The surface this nanobody covers is a patch of helices and loops on the carrier domain of the Bacillus subtilis polyketide synthase PksJ, where aromatic rings lie among hydroxyl and acidic side chains.

Target: SSLEASLSNMVSAILKVNSEDIDVNTELSEYGFDSVTFTVFTNKINEEFQLELTPTIFFEYGSLHSLAEYLTVEH

Starting binder: EVQLVESGGGLVQPGGSLTLSCAASGSTFIFDAMAWYRQAPGKKRELVAGITSSGKTRYMDSVKGRFTISRDNAKNSVYLQMNSLRAEDTAVYYCTAEKWERGYRETYQYWGQGTLVTVSS

All structures, and the binding effects judged from them, are computed rather than measured. Numbering runs sequentially along each chain. Each mutant carries swaps in the binder and is compared with the current lead, initially the starting binder.

Q: With isoleucine in place of Gly50 in CDR2, how well does the nanobody bind?

A: Less well, by prediction. Gly50 just grazes target Phe59, and the mutant cannot be placed reliably on the target. A branched side chain may crowd that ring.

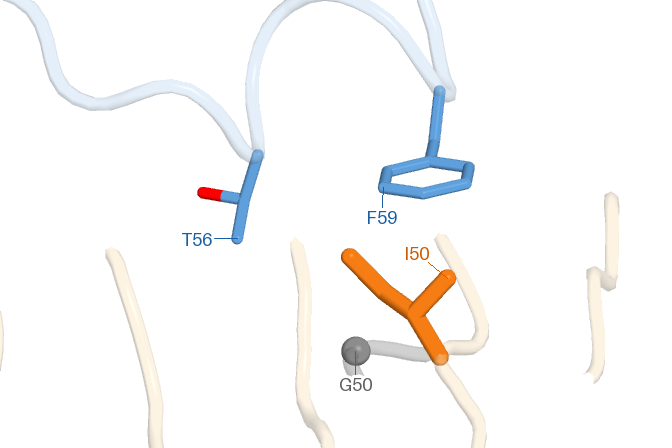
Isoleucine (orange) in place of Gly50 (gray), with target Thr56 and Phe59 (blue). Here and below, any dashes link polar atoms that lie close in one sampled model; the text goes by what most predictions agree on, which may be fewer bonds.

Q: What should arginine in place of Lys56 in CDR2 do to binding?

A: The prediction is little change, so lysine stays. Lys56 only brushes target Phe59 and Glu60, whereas arginine rests against both and forms a salt bridge with the glutamate. Losses elsewhere, including a backbone hydrogen bond from binder Met60 to target Ser35, may offset this.

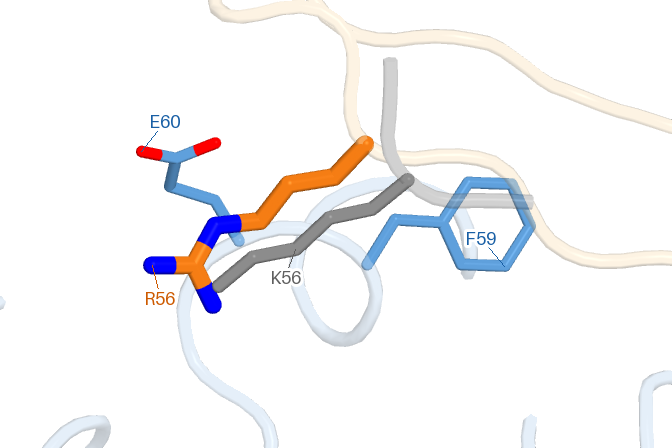
Arginine in place of Lys56, with target Phe59 and Glu60.

Q: Does leucine in place of Gly50 impair binding?

A: Yes, predicted binding suffers. Glycine's light touch on target Phe59 again gives way to an uncertain pose. Moving the branch farther from the backbone does not help, suggesting that bulk is the problem.

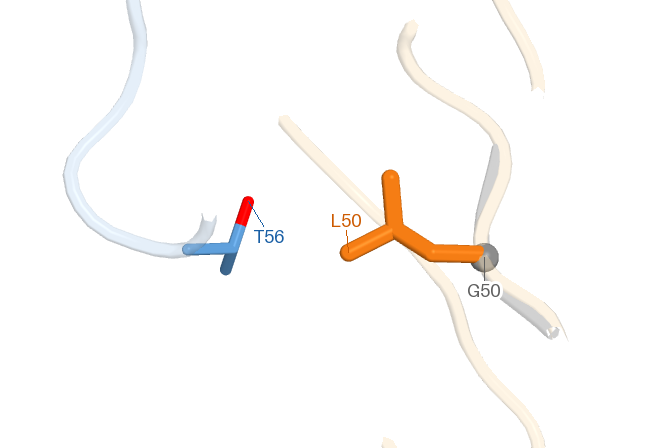
Leucine in place of Gly50, with target Thr56 and the old binder overlaid on the new pose.

Q: Would serine in place of Gln109 in CDR3 tighten or loosen the nanobody's hold on the target?

A: It loosens it, as modelled. Gln109 makes only glancing contact with target Thr54, and the mutant has no dependable pose. So faint a contact does not explain the loss.

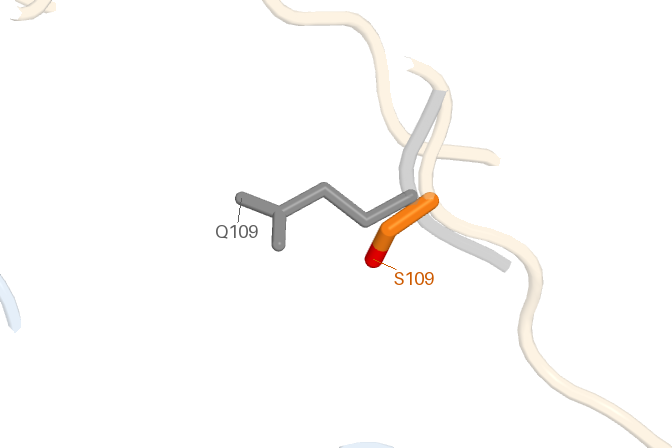
Serine in place of Gln109, with the old binder overlaid on the new pose.

Q: With glutamine in place of Ala33 and leucine in place of Gly103, does binding go down?

A: Yes, it is predicted to fall. Ala33 in CDR1 sits against target Thr56, and Gly103 in CDR3 skims target Tyr70 and Glu74. The mutant finds no convincing fit. Either larger side chain could be responsible.

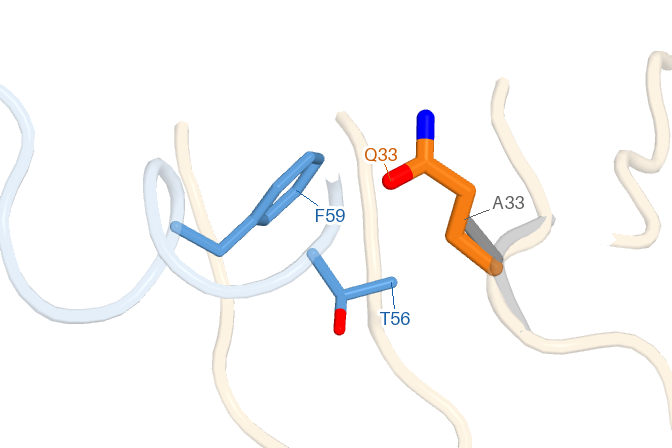
Glutamine in place of Ala33, with target Thr56 and Phe59 and the old binder overlaid on the new pose.

Q: How well does the nanobody bind with histidine in place of Ser54 in CDR2?

A: Less well, the prediction says. Serine hydrogen-bonds to target Glu60, while histidine leaves the pose unresolved. A small hydroxyl probably meets this carboxylate more easily than a ring can.

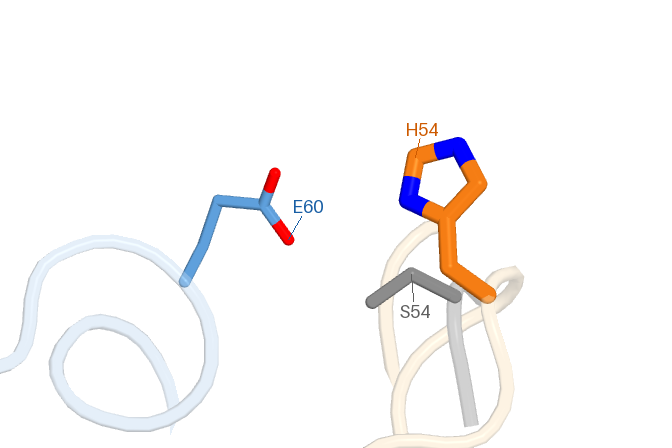
Histidine in place of Ser54, with target Glu60.

Q: What should we expect from glycine in place of Tyr104 together with arginine in place of Glu106?

A: Stronger predicted binding, making this the current lead. Neither old CDR3 residue holds a steady contact. Gly104 now forms a backbone-to-backbone hydrogen bond with target Glu52, which Arg106 just reaches. A positive charge plausibly suits this acidic neighbour, but neither swap can be credited alone.

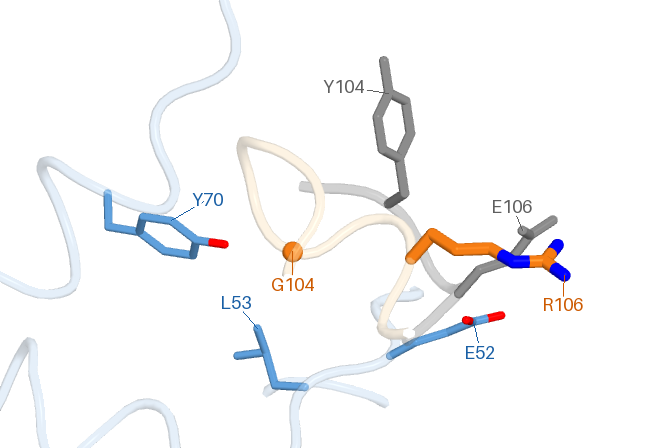
Glycine in place of Tyr104 and arginine in place of Glu106, with target Glu52, Leu53 and Tyr70 and the old binder overlaid on the new pose.

Q: Does isoleucine in place of Gly104 impair binding?

A: No, predicted binding improves greatly, and this becomes the current lead. Glycine's bond to target Glu52 disappears, and isoleucine has no lasting target contact. Elsewhere, binder Ala33 gains contact with target Thr56, and framework Leu47 with target Ser35 and Pro55. Isoleucine may act indirectly by shaping CDR3, though the contacts leave the cause open.

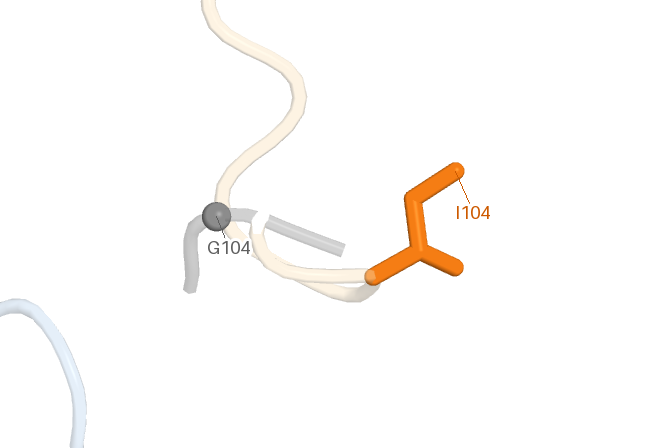
Isoleucine in place of Gly104, with the old binder overlaid on the new pose.

Q: Would proline in place of Arg102 in CDR3 help or hurt?

A: It hurts predicted binding. Arginine lies against target Tyr70 and hydrogen-bonds to the backbone of target Glu69 and Tyr70. Proline keeps the packing but cannot donate hydrogen bonds, a loss that may matter in this particular lead.

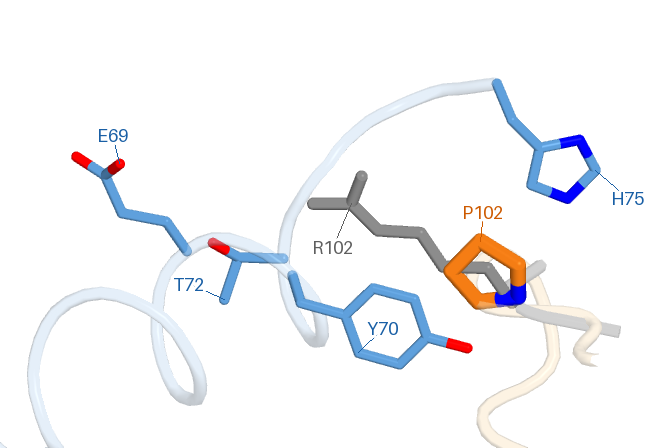
Proline in place of Arg102, with target Glu69, Tyr70, Thr72 and His75.

Q: Does binding drop with arginine in place of Lys56 and tyrosine in place of Trp100?

A: Yes, the computed drop is large. Trp100 in CDR3 spans target Thr56, Ile57, Glu60 and Tyr61. Tyrosine hydrogen-bonds to the threonine but no longer covers the glutamate. Arg56 trades lysine's packing against target Phe59 and Glu60 for a hydrogen bond to the former's backbone. Since arginine alone is neutral in an earlier lead, the smaller ring is the likelier cause, though it is not tested separately.

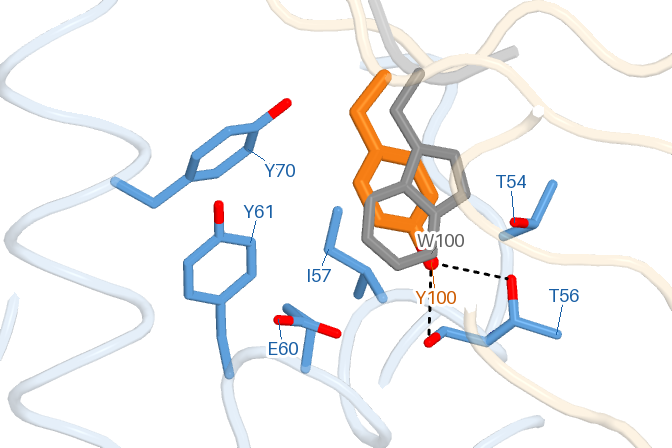
Tyrosine in place of Trp100, with target Thr54, Thr56, Ile57, Glu60, Tyr61 and Tyr70.

Q: With glycine in place of Arg58 in CDR2, how well does the nanobody bind?

A: Better, by prediction, and this mutant becomes the current lead. Arginine forms a salt bridge with target Glu27 and leans on target Phe59. Glycine loses the bridge and scarcely meets the ring, while binder Leu47 gains contact with target Thr56. Removing the side chain may let the surfaces settle together.

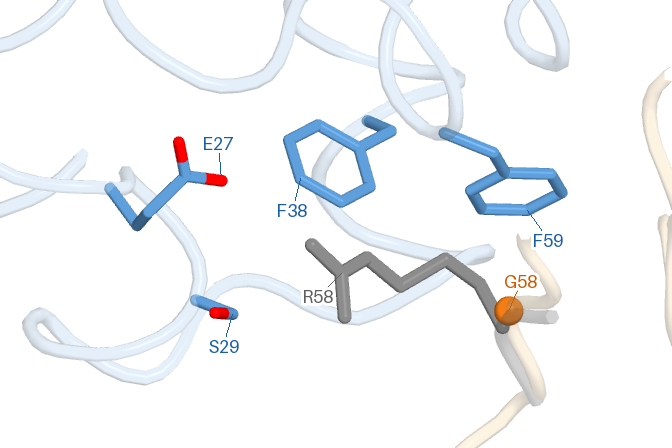
Glycine in place of Arg58, with target Glu27, Ser29, Phe38 and Phe59.

Q: What would serine in place of Arg102 do to binding?

A: It is expected to weaken it. Arginine's hold on target Glu69 and Tyr70 is replaced by a faint touch on target Glu74, probably because serine is too short. Binder Tyr59 and Met60 also lose their backbone hydrogen bonds to target Ser35.

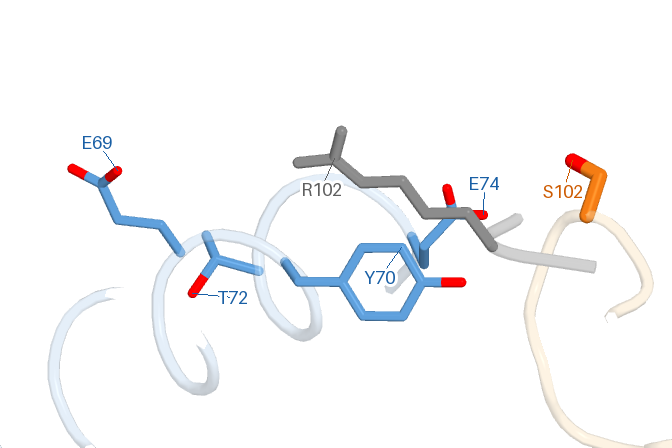
Serine in place of Arg102, with target Glu69, Tyr70, Thr72 and Glu74.

Q: Do tryptophan in place of Gly50 and serine in place of Tyr59 impair binding?

A: Yes, severely in the prediction. Tryptophan presses against target Ser35 and Phe59, but binder Leu47 loses that phenylalanine. Ser59, also in CDR2, lacks tyrosine's backbone bond to target Ser35. Crowding would fit the other swaps at binder position 50, although either change could contribute.

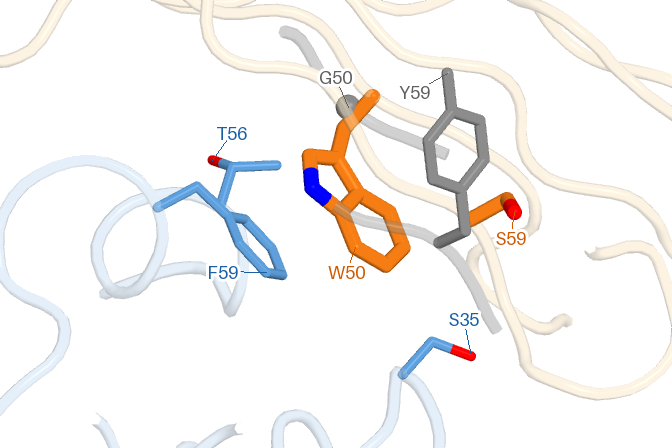
Tryptophan in place of Gly50 and serine in place of Tyr59, with target Ser35, Thr56 and Phe59.

Q: Would methionine in place of Arg105 in CDR3 give a weaker binder or a stronger one?

A: Neither, as modelled, so arginine stays. Arg105 contacts target Leu51 and Leu71 and hydrogen-bonds to the latter's backbone. Methionine keeps both leucines, adds target Tyr70, Glu74 and His75, and pairs its backbone with target Glu52. Either long side chain seems to suit the leucines, and the extra contacts bring no net gain.

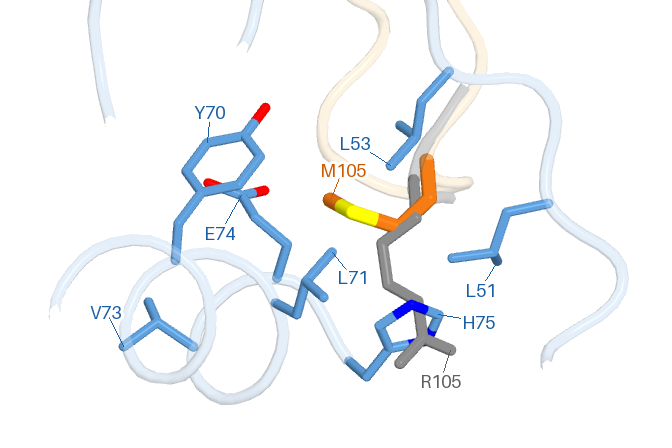
Methionine in place of Arg105, with target Leu51, Leu53, Tyr70, Leu71, Val73, Glu74 and His75.

Q: With serine in place of Gly58, does binding go down?

A: Yes, predicted binding falls sharply. Serine touches target Phe59 more fully than glycine does, but binder Leu47 loses target Thr56, and binder Lys56 loses its salt bridge to target Glu60. As both arginine and serine trail glycine, this spot may need empty space or glycine's backbone freedom.

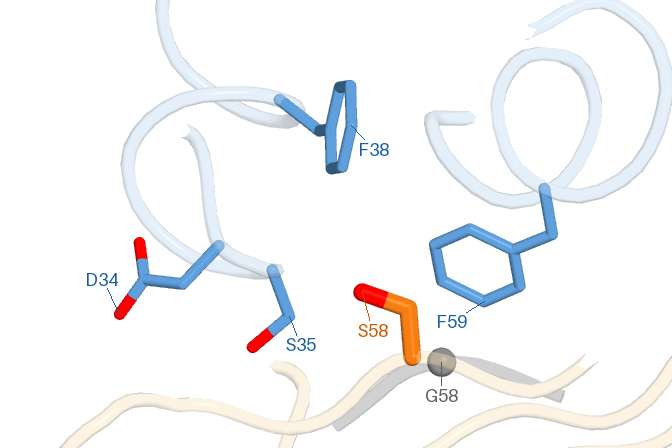
Serine in place of Gly58, with target Asp34, Ser35, Phe38 and Phe59.

Q: How well does the nanobody bind with asparagine in place of Glu98 and leucine in place of Arg102?

A: Less well, by computation. Glu98 in CDR3 both hydrogen-bonds to and nestles against target Thr54 and Thr56, while the shorter asparagine keeps only the bonds. Leucine contacts target Tyr70 and Glu74 but lacks arginine's bonds to the target backbone. The two effects cannot be separated.

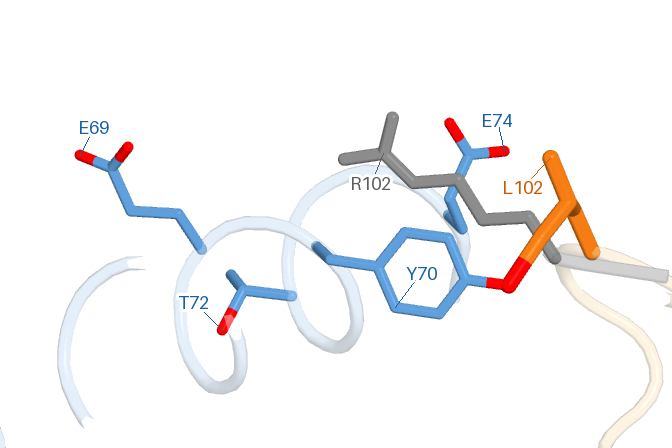
Leucine in place of Arg102, with target Glu69, Tyr70, Thr72 and Glu74.

Q: What should proline in place of Arg102 do now that the current lead carries Gly58?

A: Predicted binding stays about level, and arginine is kept. Proline again gives up the hydrogen bonds, but now rests against target Val73 as well as Tyr70. That added nonpolar contact may compensate, which would explain why one swap fares differently in two backgrounds.

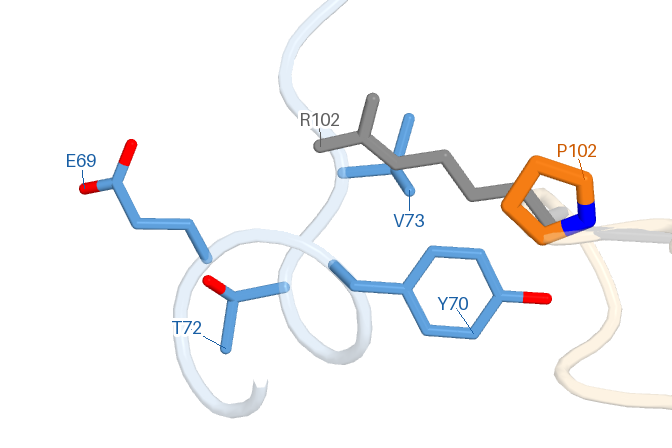
Proline in place of Arg102, with target Glu69, Tyr70, Thr72 and Val73.

Q: Does histidine in place of Glu98 impair binding?

A: Yes, the predicted loss is large. Histidine still lies against target Thr54 and Thr56 but hydrogen-bonds to neither. A carboxylate able to accept bonds from both threonines appears to matter more than filling the space.

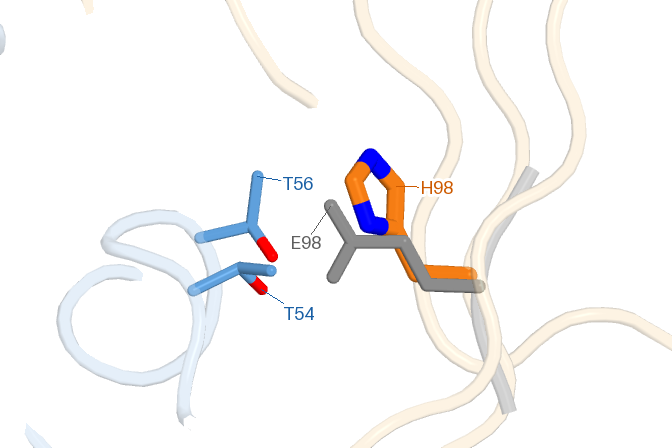
Histidine in place of Glu98, with target Thr54 and Thr56.

The best design carries glycine in place of Arg58, isoleucine in place of Tyr104 and arginine in place of Glu106. Its interface is confidently modelled, and it is predicted to bind far better than the starting binder.

Best design: EVQLVESGGGLVQPGGSLTLSCAASGSTFIFDAMAWYRQAPGKKRELVAGITSSGKTGYMDSVKGRFTISRDNAKNSVYLQMNSLRAEDTAVYYCTAEKWERGIRRTYQYWGQGTLVTVSS

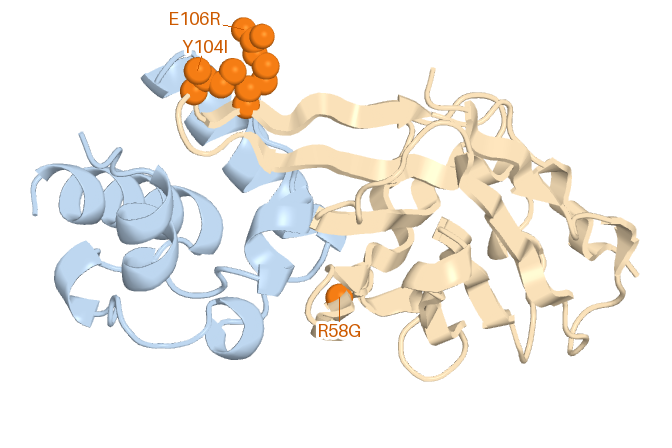
The whole final complex, with the target pale blue, the binder pale orange and side chains that differ from the start as orange spheres.

The predictions favor a binder that leaves room around target Phe59, with glycine at binder positions 50 and 58 and framework Leu47 against the ring. Binder Thr52, Ser54 and Lys56 offer hydroxyls and a positive charge to target Glu60, while backbone hydrogen bonds hold target Ser35.

In CDR3, they favor the carboxylate of Glu98 at target Thr54 and Thr56, and the broad ring of Trp100 alongside. Arg102 suits target Tyr70, though proline matches it in one background. Binder position 104 prefers isoleucine to glycine despite making no steady contact, position 105 accepts arginine or methionine, and Arg106 forms a salt bridge with target Glu52.

They argue against added bulk at binder positions 50 and 58, histidine at 54 or 98, and serine at 102 or 109.